User: How does an antibody grip a site where exposed tryptophans, which favor a nonpolar cover, sit among glutamates, which need water or polar partners? The target is a DUF427 domain-containing protein.

Target sequence: MKAIWNNTIIADSNDIVEVEGNAYFPASAVKQEYLVESPTTSTCPWKGTARYYSLQVEGAENKDAAWYYPEPSQEAASIRGRVAFWKGVEIKE

Starting Fv, heavy and light chains: VH: QVQLVQSGAEVKKPGASVKVSCKASGYTFTDYHMHWVRQAPGQGLEWMGYIIPGSGAAKYNEKFKGKATMTSDTSASTAYMELSSLRSDDTAVYYCARKLPDPSSAFGYWGQGTTVTVSS VL: DIVMTQSPSTLSASVGDRVTITCKASQSIGRSLAWYQQKPGKAPKLLISDASSLESGVPSRFSGSGSGTEFTLTISSLQPDDFATYFCQQYLKSPFTFGQGTKLEIK

Predicted complex (target, then binder):
Amino acid sequence: MKAIWNNTIIADSNDIVEVEGNAYFPASAVKQEYLVESPTTSTCPWKGTARYYSLQVEGAENKDAAWYYPEPSQEAASIRGRVAFWKGVEIKE
Amino acid sequence: QVQLVQSGAEVKKPGASVKVSCKASGYTFTDYHMHWVRQAPGQGLEWMGYIIPGSGAAKYNEKFKGKATMTSDTSASTAYMELSSLRSDDTAVYYCARKLPDPSSAFGYWGQGTTVTVSS
Amino acid sequence: DIVMTQSPSTLSASVGDRVTITCKASQSIGRSLAWYQQKPGKAPKLLISDASSLESGVPSRFSGSGSGTEFTLTISSLQPDDFATYFCQQYLKSPFTFGQGTKLEIK
Repeated sequence: MKAIWNNTIIADSNDIVEVEGNAYFPASAVKQEYLVESPTTSTCPWKGTARYYSLQVEGAENKDAAWYYPEPSQEAASIRGRVAFWKGVEIKE
Repeated sequence: QVQLVQSGAEVKKPGASVKVSCKASGYTFTDYHMHWVRQAPGQGLEWMGYIIPGSGAAKYNEKFKGKATMTSDTSASTAYMELSSLRSDDTAVYYCARKLPDPSSAFGYWGQGTTVTVSS
Repeated sequence: DIVMTQSPSTLSASVGDRVTITCKASQSIGRSLAWYQQKPGKAPKLLISDASSLESGVPSRFSGSGSGTEFTLTISSLQPDDFATYFCQQYLKSPFTFGQGTKLEIK
């Protein structure tokens, strides 16, 4: 599976965990040069607190387009540290 | 403030096609997938799939592959679903829906529905 | 596909009653479960997400519980506005699937 934004592969892996229609990529499969740290967080009652990255590709920015759970609940342990994408990021097989 | 406004009711004959629209406002249209859900008369709800407005990629429930085609027009903030080769059992109300922002993935926002009636 | 089975199909009750609607998943869905209310001619309205999280503007007499395969929606004291059809929905895995609905009728 590939995550694609602005005609650029952001992540590429066959080791995907799917939760709630979101493909969670291993952190090692995400190209770090496109990630920008974000102060944004959100809290899910059962998964835990998500932290966010913005994407930057060739001068374009997609704010808070990626998220991960560094310390998920036990019920969500399978997605620990994995990165998922939204905001127009295409997930392609 | 999020609103999803659908096109009006349609009456079609078997073998025709129909294109339902869903105009979005109150948020950045390309930030969210647009889902489609069908409800036949007196029946439950069926998830049909979604369109990714920015890229134009779609994901379909296998049941509706070949029947439904989902597209969008980002300049008009509008999603479309076309149903082809209509049969009487395609008679239903069709809803567009958007998920709540993460962390929840439930459908928090719904269009008013478009009734499609297929009769000979 | 994950099959969602609701019970009962129809429930008759009086204003002021406490009612419980059950939803069973054919496999574990964790807490990826929503409850919707639908009135005739209207779109579904989200009541509860993540099995137990009450949506903004929904009266506190509504509550949800459960995880894994069994879930309940409870209305602690029925009001006239609560007579409707209720659907559960799993959103863990596509295709996302709904229960067949529970029609709550006035006795």

Model: The starting design combines packing with polar contacts. Light R31 and D50 lie against target W46, heavy Y32 meets target W86, and both chains surround target E20. All structures and binding effects here are model predictions, not experimental findings. Numbering is sequential along each chain, and antibody residues are marked heavy or light.

User: Is the heavy D31S/light S32F mutant a stronger binder than the starting baseline?

Model: No, it is predicted to be weaker. In the baseline, heavy D31 in CDR-H1 packs against target K87 and shares a backbone hydrogen bond with it, while light S32 in CDR-L1 hydrogen-bonds to target E20. Phenylalanine cannot make that bond and may crowd the glutamate, but the mutant has no reliable pose to confirm this.

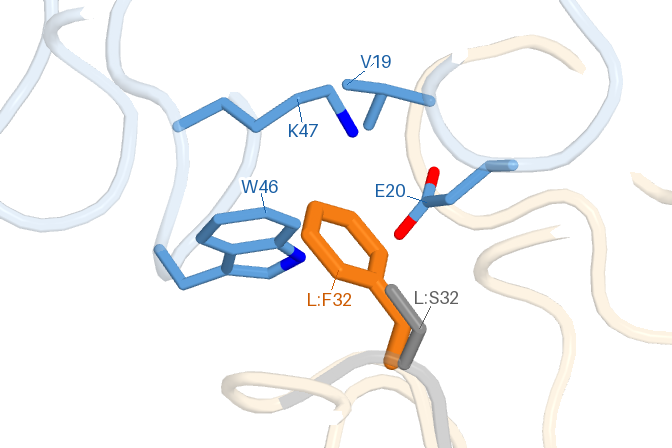
Light S32F, laid onto the baseline pose near target E20 and W46, with the old side chain gray, the new one orange and target residues blue. The close-ups each come from a single predicted structure, whose polar contacts are dashed; the discussion ignores those that don't recur across predictions.

User: How would light R31V/Y91N change engagement with the target?

Model: It greatly weakens predicted engagement. Light R31 covers target W46 and forms a salt bridge with target E75, and light Y91 in CDR-L3 rests against target E20. The replacements remove the charge and the ring, though their own contacts are uncertain because the mutant cannot be placed confidently.

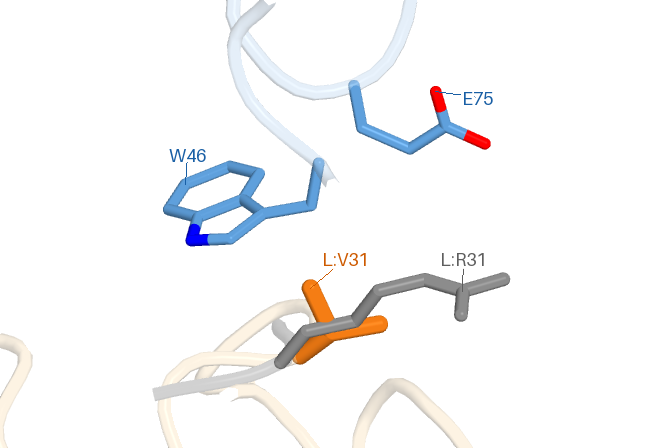
Light R31V beside target W46 and E75.

User: Does heavy P101R/light G30L make a better or a worse binder?

Model: A far better one, by prediction, and it becomes the baseline. Neither original residue holds a steady contact. Light L30 now lies against target W46, a natural pairing of leucine with an indole ring, while heavy R101 in CDR-H3 only grazes target W86.

Nearby, heavy D102 and P103 gain packing against target W86, and heavy S104 replaces heavy S105 in packing against target E20. Heavy K99 loses its bond to the target E20 backbone, and light L92 leaves target V19. Removing proline may let CDR-H3 resettle, but either substitution could supply the gain.

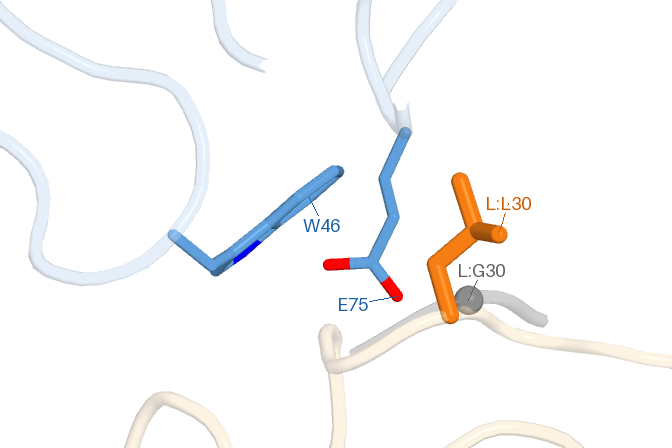
Light G30L with target W46 and E75.

User: Does heavy D102L/P103S bind more strongly than this baseline?

Model: No, predicted binding is weaker. Heavy L102 keeps target W86 and adds target Y52 and W67. However, heavy P103 had packed against both tryptophans and bonded through its backbone to target N22, whereas serine meets only target C44. Heavy S104 also loses target E20 and N22, so the losses along the loop seem to outweigh the added packing.

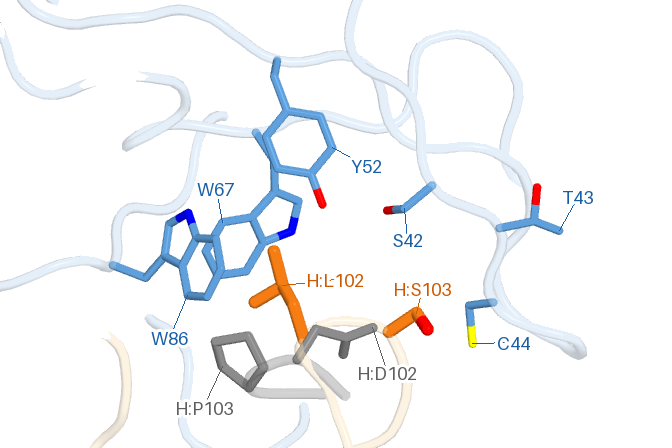
Heavy D102L/P103S near target C44, Y52, W67 and W86, with the old binder laid onto the new pose.

User: What would heavy A57G/P103R do to engagement?

Model: It weakens modelled engagement. Glycine at heavy 57 in CDR-H2 removes the methyl group that touches target E90. Heavy R103 merely brushes target E20, N22 and W67, giving up proline's packing and backbone bond. A charged side chain probably suits this aromatic patch poorly, although both substitutions cost contacts.

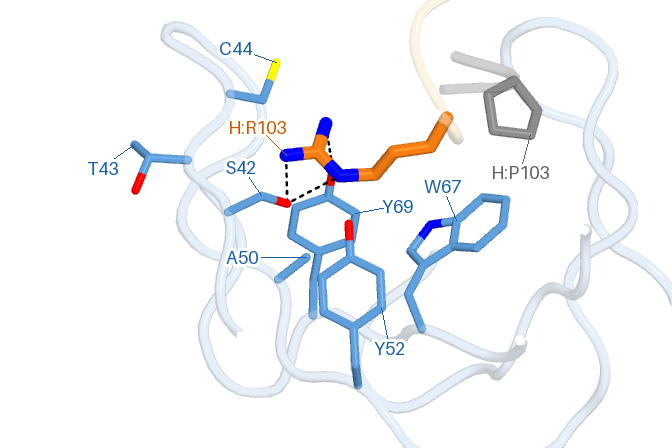
Heavy P103R among target C44, Y52, W67 and Y69.

User: Is the binder better or worse with heavy D31Q/K59F?

Model: It is predicted to be worse. Heavy Q31 still lies against target K87 but lacks a complementary charge. Heavy K59 in CDR-H2 trades a salt bridge with target E18 for phenylalanine's glancing contact with target I91. Poorer charge pairing at either position could explain it.

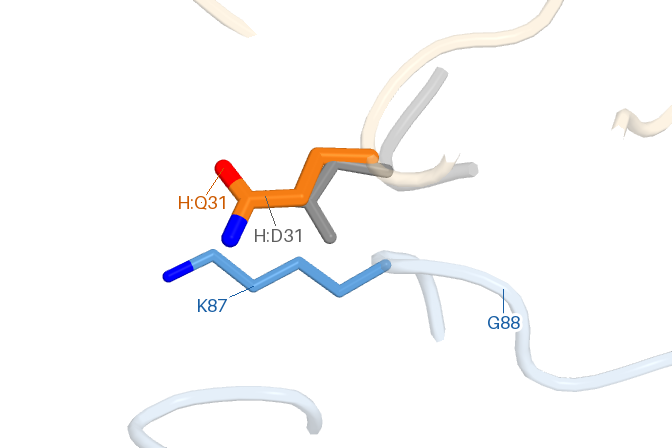
Heavy D31Q beside target K87 and G88.

User: Is heavy R101F/S104K a stronger binder than the baseline?

Model: No, it is expected to be weaker. Heavy F101 only skims target S42, Y52 and W86. Heavy S104 had packed against target E20 and hydrogen-bonded to target N22, while the longer lysine bonds to target Y52 and lies along target W67. These contacts apparently do not replace what is lost.

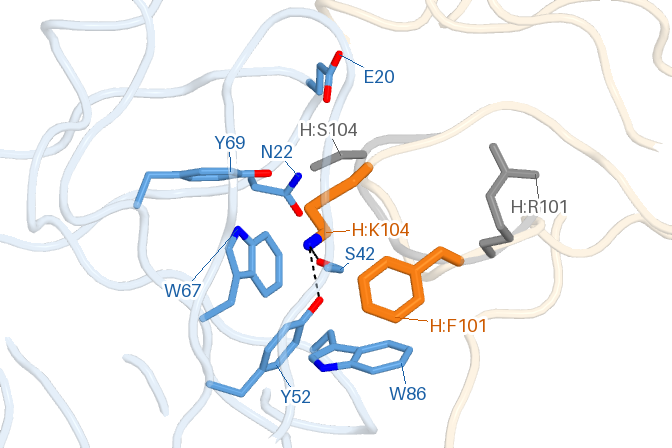
Heavy R101F/S104K with target E20, N22, Y52, W67 and W86.

User: How does light D50Y/F96I affect engagement?

Model: Predicted engagement falls sharply. Tyrosine at light 50 in CDR-L2 removes a negative charge near target E20, keeps target P45 and W46, and adds target C44, all of which looks favorable. But light I96 in CDR-L3 loses the phenylalanine's packing against target E20 and G21. That loss is a plausible cause, though it is not isolated.

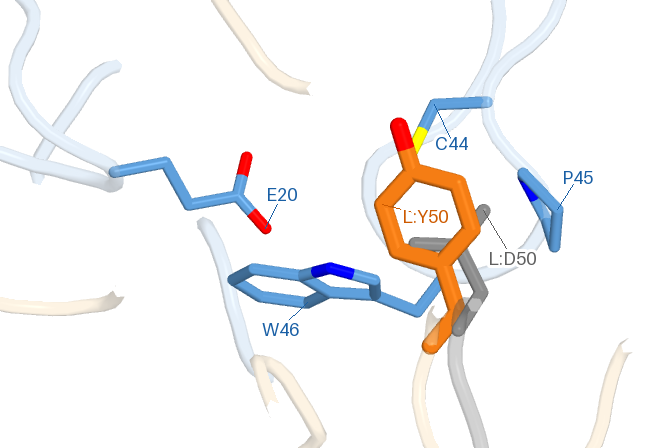
Light D50Y near target E20, C44, P45 and W46.

User: Would heavy D31S/K99R turn this into a better or a worse binder?

Model: A worse binder, in the model. Heavy S31 keeps its packing against target K87 and adds a backbone bond, and heavy R99 in CDR-H3 reaches the target E20 backbone. Against that, the negative charge near target K87 is gone and heavy A57 leaves target E90. The contacts do not clearly explain the decline.

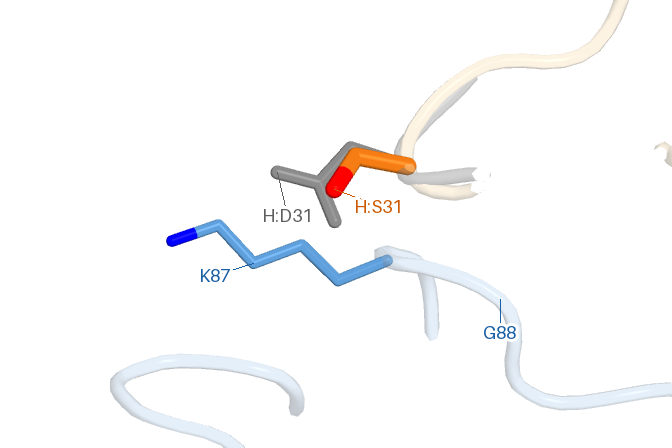
Heavy D31S with target K87 and G88.

User: Does heavy R101P/light L30T bind more strongly than the baseline?

Model: No, it is predicted to bind far more weakly. Proline at heavy 101 loses the slight touch on target W86, and heavy K99 regains its bond to the target E20 backbone, suggesting a return toward the starting loop arrangement. Light T30 still meets target W46, but threonine offers less nonpolar surface than leucine. Either change may matter.

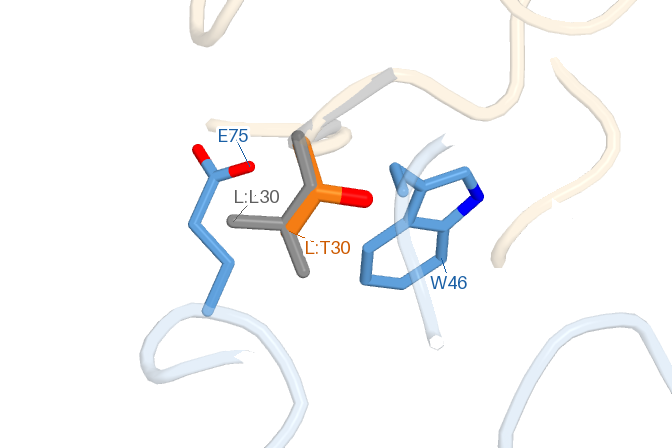
Light L30T beside target W46 and E75.

User: How would heavy Y32I/light L92H alter engagement?

Model: It weakens computed engagement. Light H92 keeps the backbone bond to target E20, adds one to target G21 and packs against target V19, while light K93 and S94 reach target E18. Yet heavy I32 hardly reaches target W86, where tyrosine had packed, and light S32 loses target E20. The lost contacts may be worth more than the new ones.

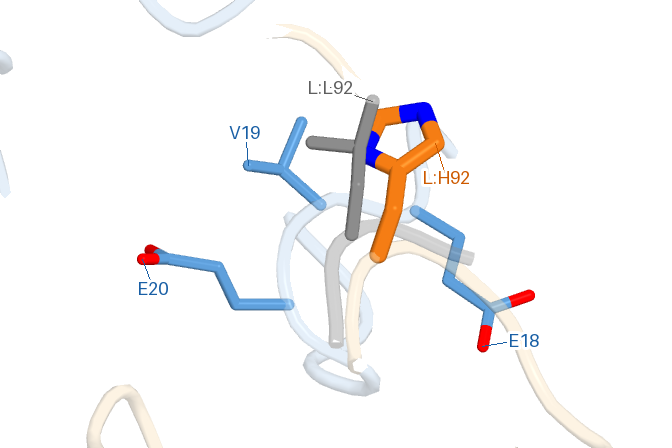
Light L92H with target E18, V19 and E20.

User: Does heavy S104Y alone give a better or a worse binder?

Model: The prediction is a worse binder. Tyrosine packs against target E20, N22 and W67, and light L92 gains target V19, but serine's hydrogen bond to target N22 disappears. Lysine also loses that bond, so this position seems to prefer a small polar side chain.

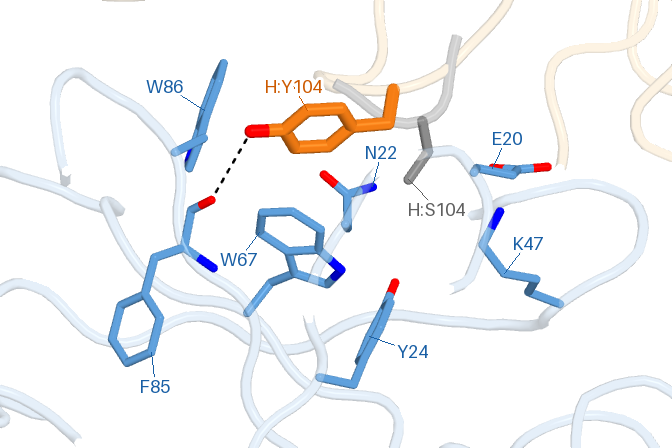
Heavy S104Y among target E20, N22 and W67.

User: Is the heavy P103L mutant stronger than the baseline?

Model: Yes, its predicted binding is stronger, and it becomes the baseline. Leucine keeps the backbone bond to target N22 and the packing against target W86, though not against target W67. No new contact explains the gain. Leucine may fit the aromatic surface better or relax the backbone while staying nonpolar, unlike serine or arginine.

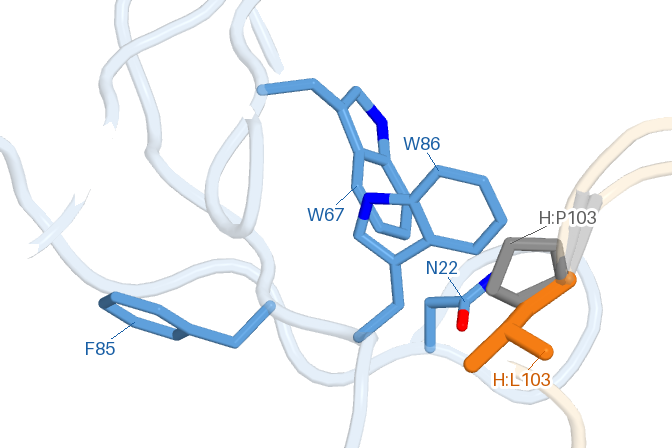
Heavy P103L with target N22, W67, F85 and W86.

User: What does heavy A57S do to engagement?

Model: It leaves predicted engagement about the same, so the baseline keeps alanine. Serine turns a marginal contact with target E90 into packing and a hydrogen bond. The cost of taking water away from both groups may cancel the benefit.

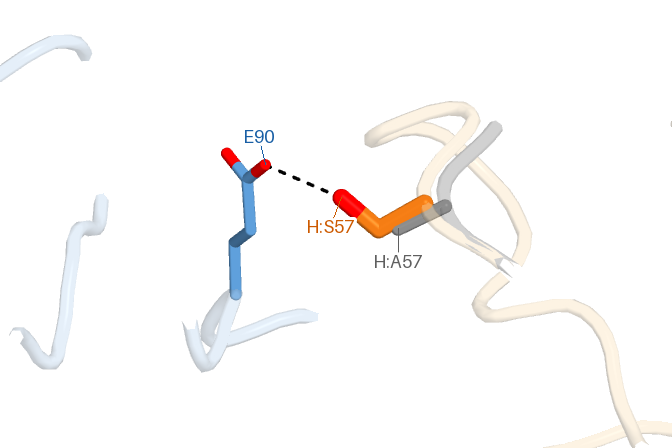
Heavy A57S beside target E90.

User: Is heavy D31S/light R31T a better or a worse binder?

Model: It is predicted to be far worse, and no dependable pose emerges. In the baseline, heavy D31 holds target K87 and light R31 lies against target W46, which the shorter threonine might not reach. Both mutants that replace light R31 fare very poorly, but each carries a second substitution.

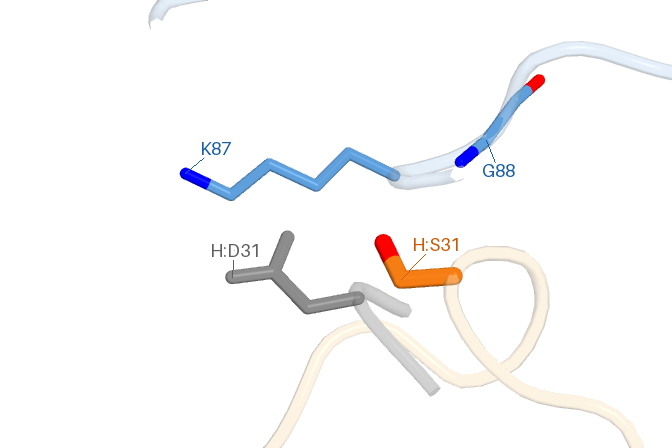
Heavy D31S near target K87 and G88.

User: How would heavy S104Y change engagement now that heavy L103 is its neighbor?

Model: It greatly weakens modelled engagement. Tyrosine abandons target E20 and N22 for target K47. Heavy L103 shifts from target W86 to W67, and light D50 loses target P45. New bonds from heavy K99 to target E20 and light S94 to target E18 do not compensate. The ring probably displaces the loop.

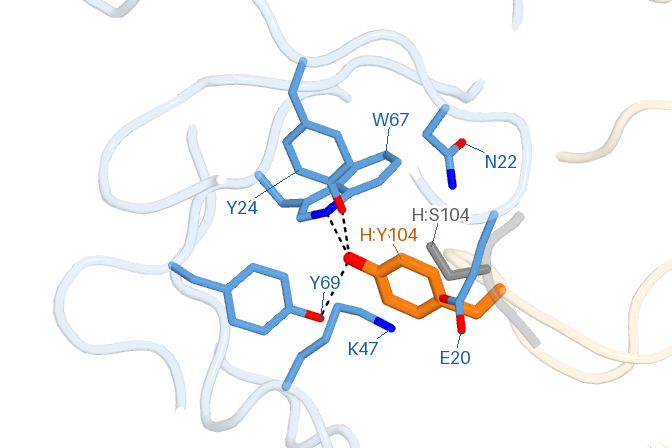
Heavy S104Y with target E20, N22, K47 and W67.

User: Does heavy A57S/light S32V make the binder better or worse?

Model: Better, by prediction, and both substitutions enter the baseline. Heavy S57 again bonds to target E90. Light V32 gives up serine's hydrogen bond to target E20 but packs against both target E20 and W46. Light L92 also gains target W46 and heavy I52 gains target G88, while light D50 leaves target W46 and light Y91 leaves target E20.

Since heavy A57S alone is neutral, valine probably drives the gain, by itself or together with that serine. It may supply nonpolar surface without phenylalanine's bulk.

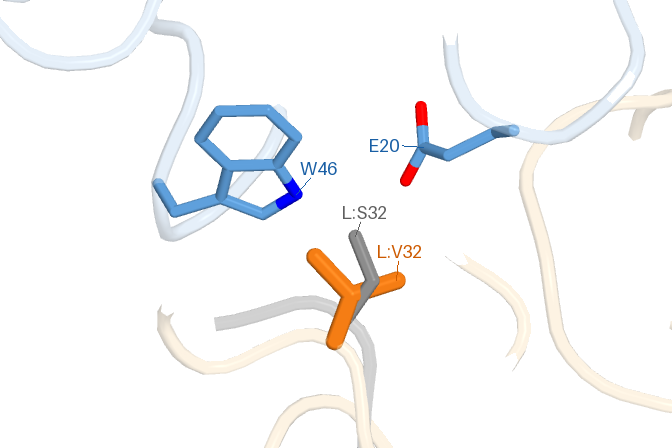
Light S32V with target E20 and W46.

User: Which design is best overall?

Model: The one carrying heavy A57S/P101R/P103L and light G30L/S32V. It is predicted to bind far better than the start, with a confidently modelled interface.

Its sequence is: VH: QVQLVQSGAEVKKPGASVKVSCKASGYTFTDYHMHWVRQAPGQGLEWMGYIIPGSGSAKYNEKFKGKATMTSDTSASTAYMELSSLRSDDTAVYYCARKLRDLSSAFGYWGQGTTVTVSS VL: DIVMTQSPSTLSASVGDRVTITCKASQSILRVLAWYQQKPGKAPKLLISDASSLESGVPSRFSGSGSGTEFTLTISSLQPDDFATYFCQQYLKSPFTFGQGTKLEIK

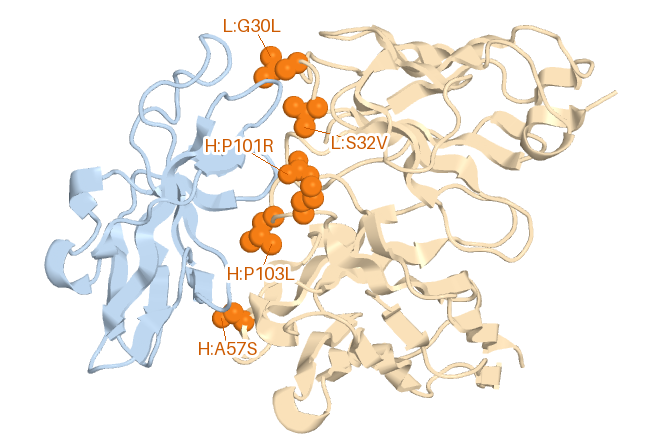
The whole final complex, with the target pale blue, the binder pale orange and side chains that differ from the start as orange spheres.

User: What does this target want from a binder?

Model: The predictions favor nonpolar cover for its tryptophans: light L30, V32 and L92 around target W46, heavy L103 against target W67 and W86, and aromatic heavy Y32 beside target W86. They favor small, polar heavy S104 at target E20 and N22, and keeping the light F96 ring over target E20 and G21. Around these, heavy D31 pairs with target K87 and heavy K59 with target E18, while the bond from heavy S57 to target E90 adds little alone.

They argue against bulk at heavy 104 and, less certainly because the substitutions come in pairs, against proline at heavy 101, polar residues at heavy 103, replacing light R31 or removing the charge pairs. Extra contacts tend not to improve predicted binding when they cost the hydrogen bonds to target N22 or the packing against target W86.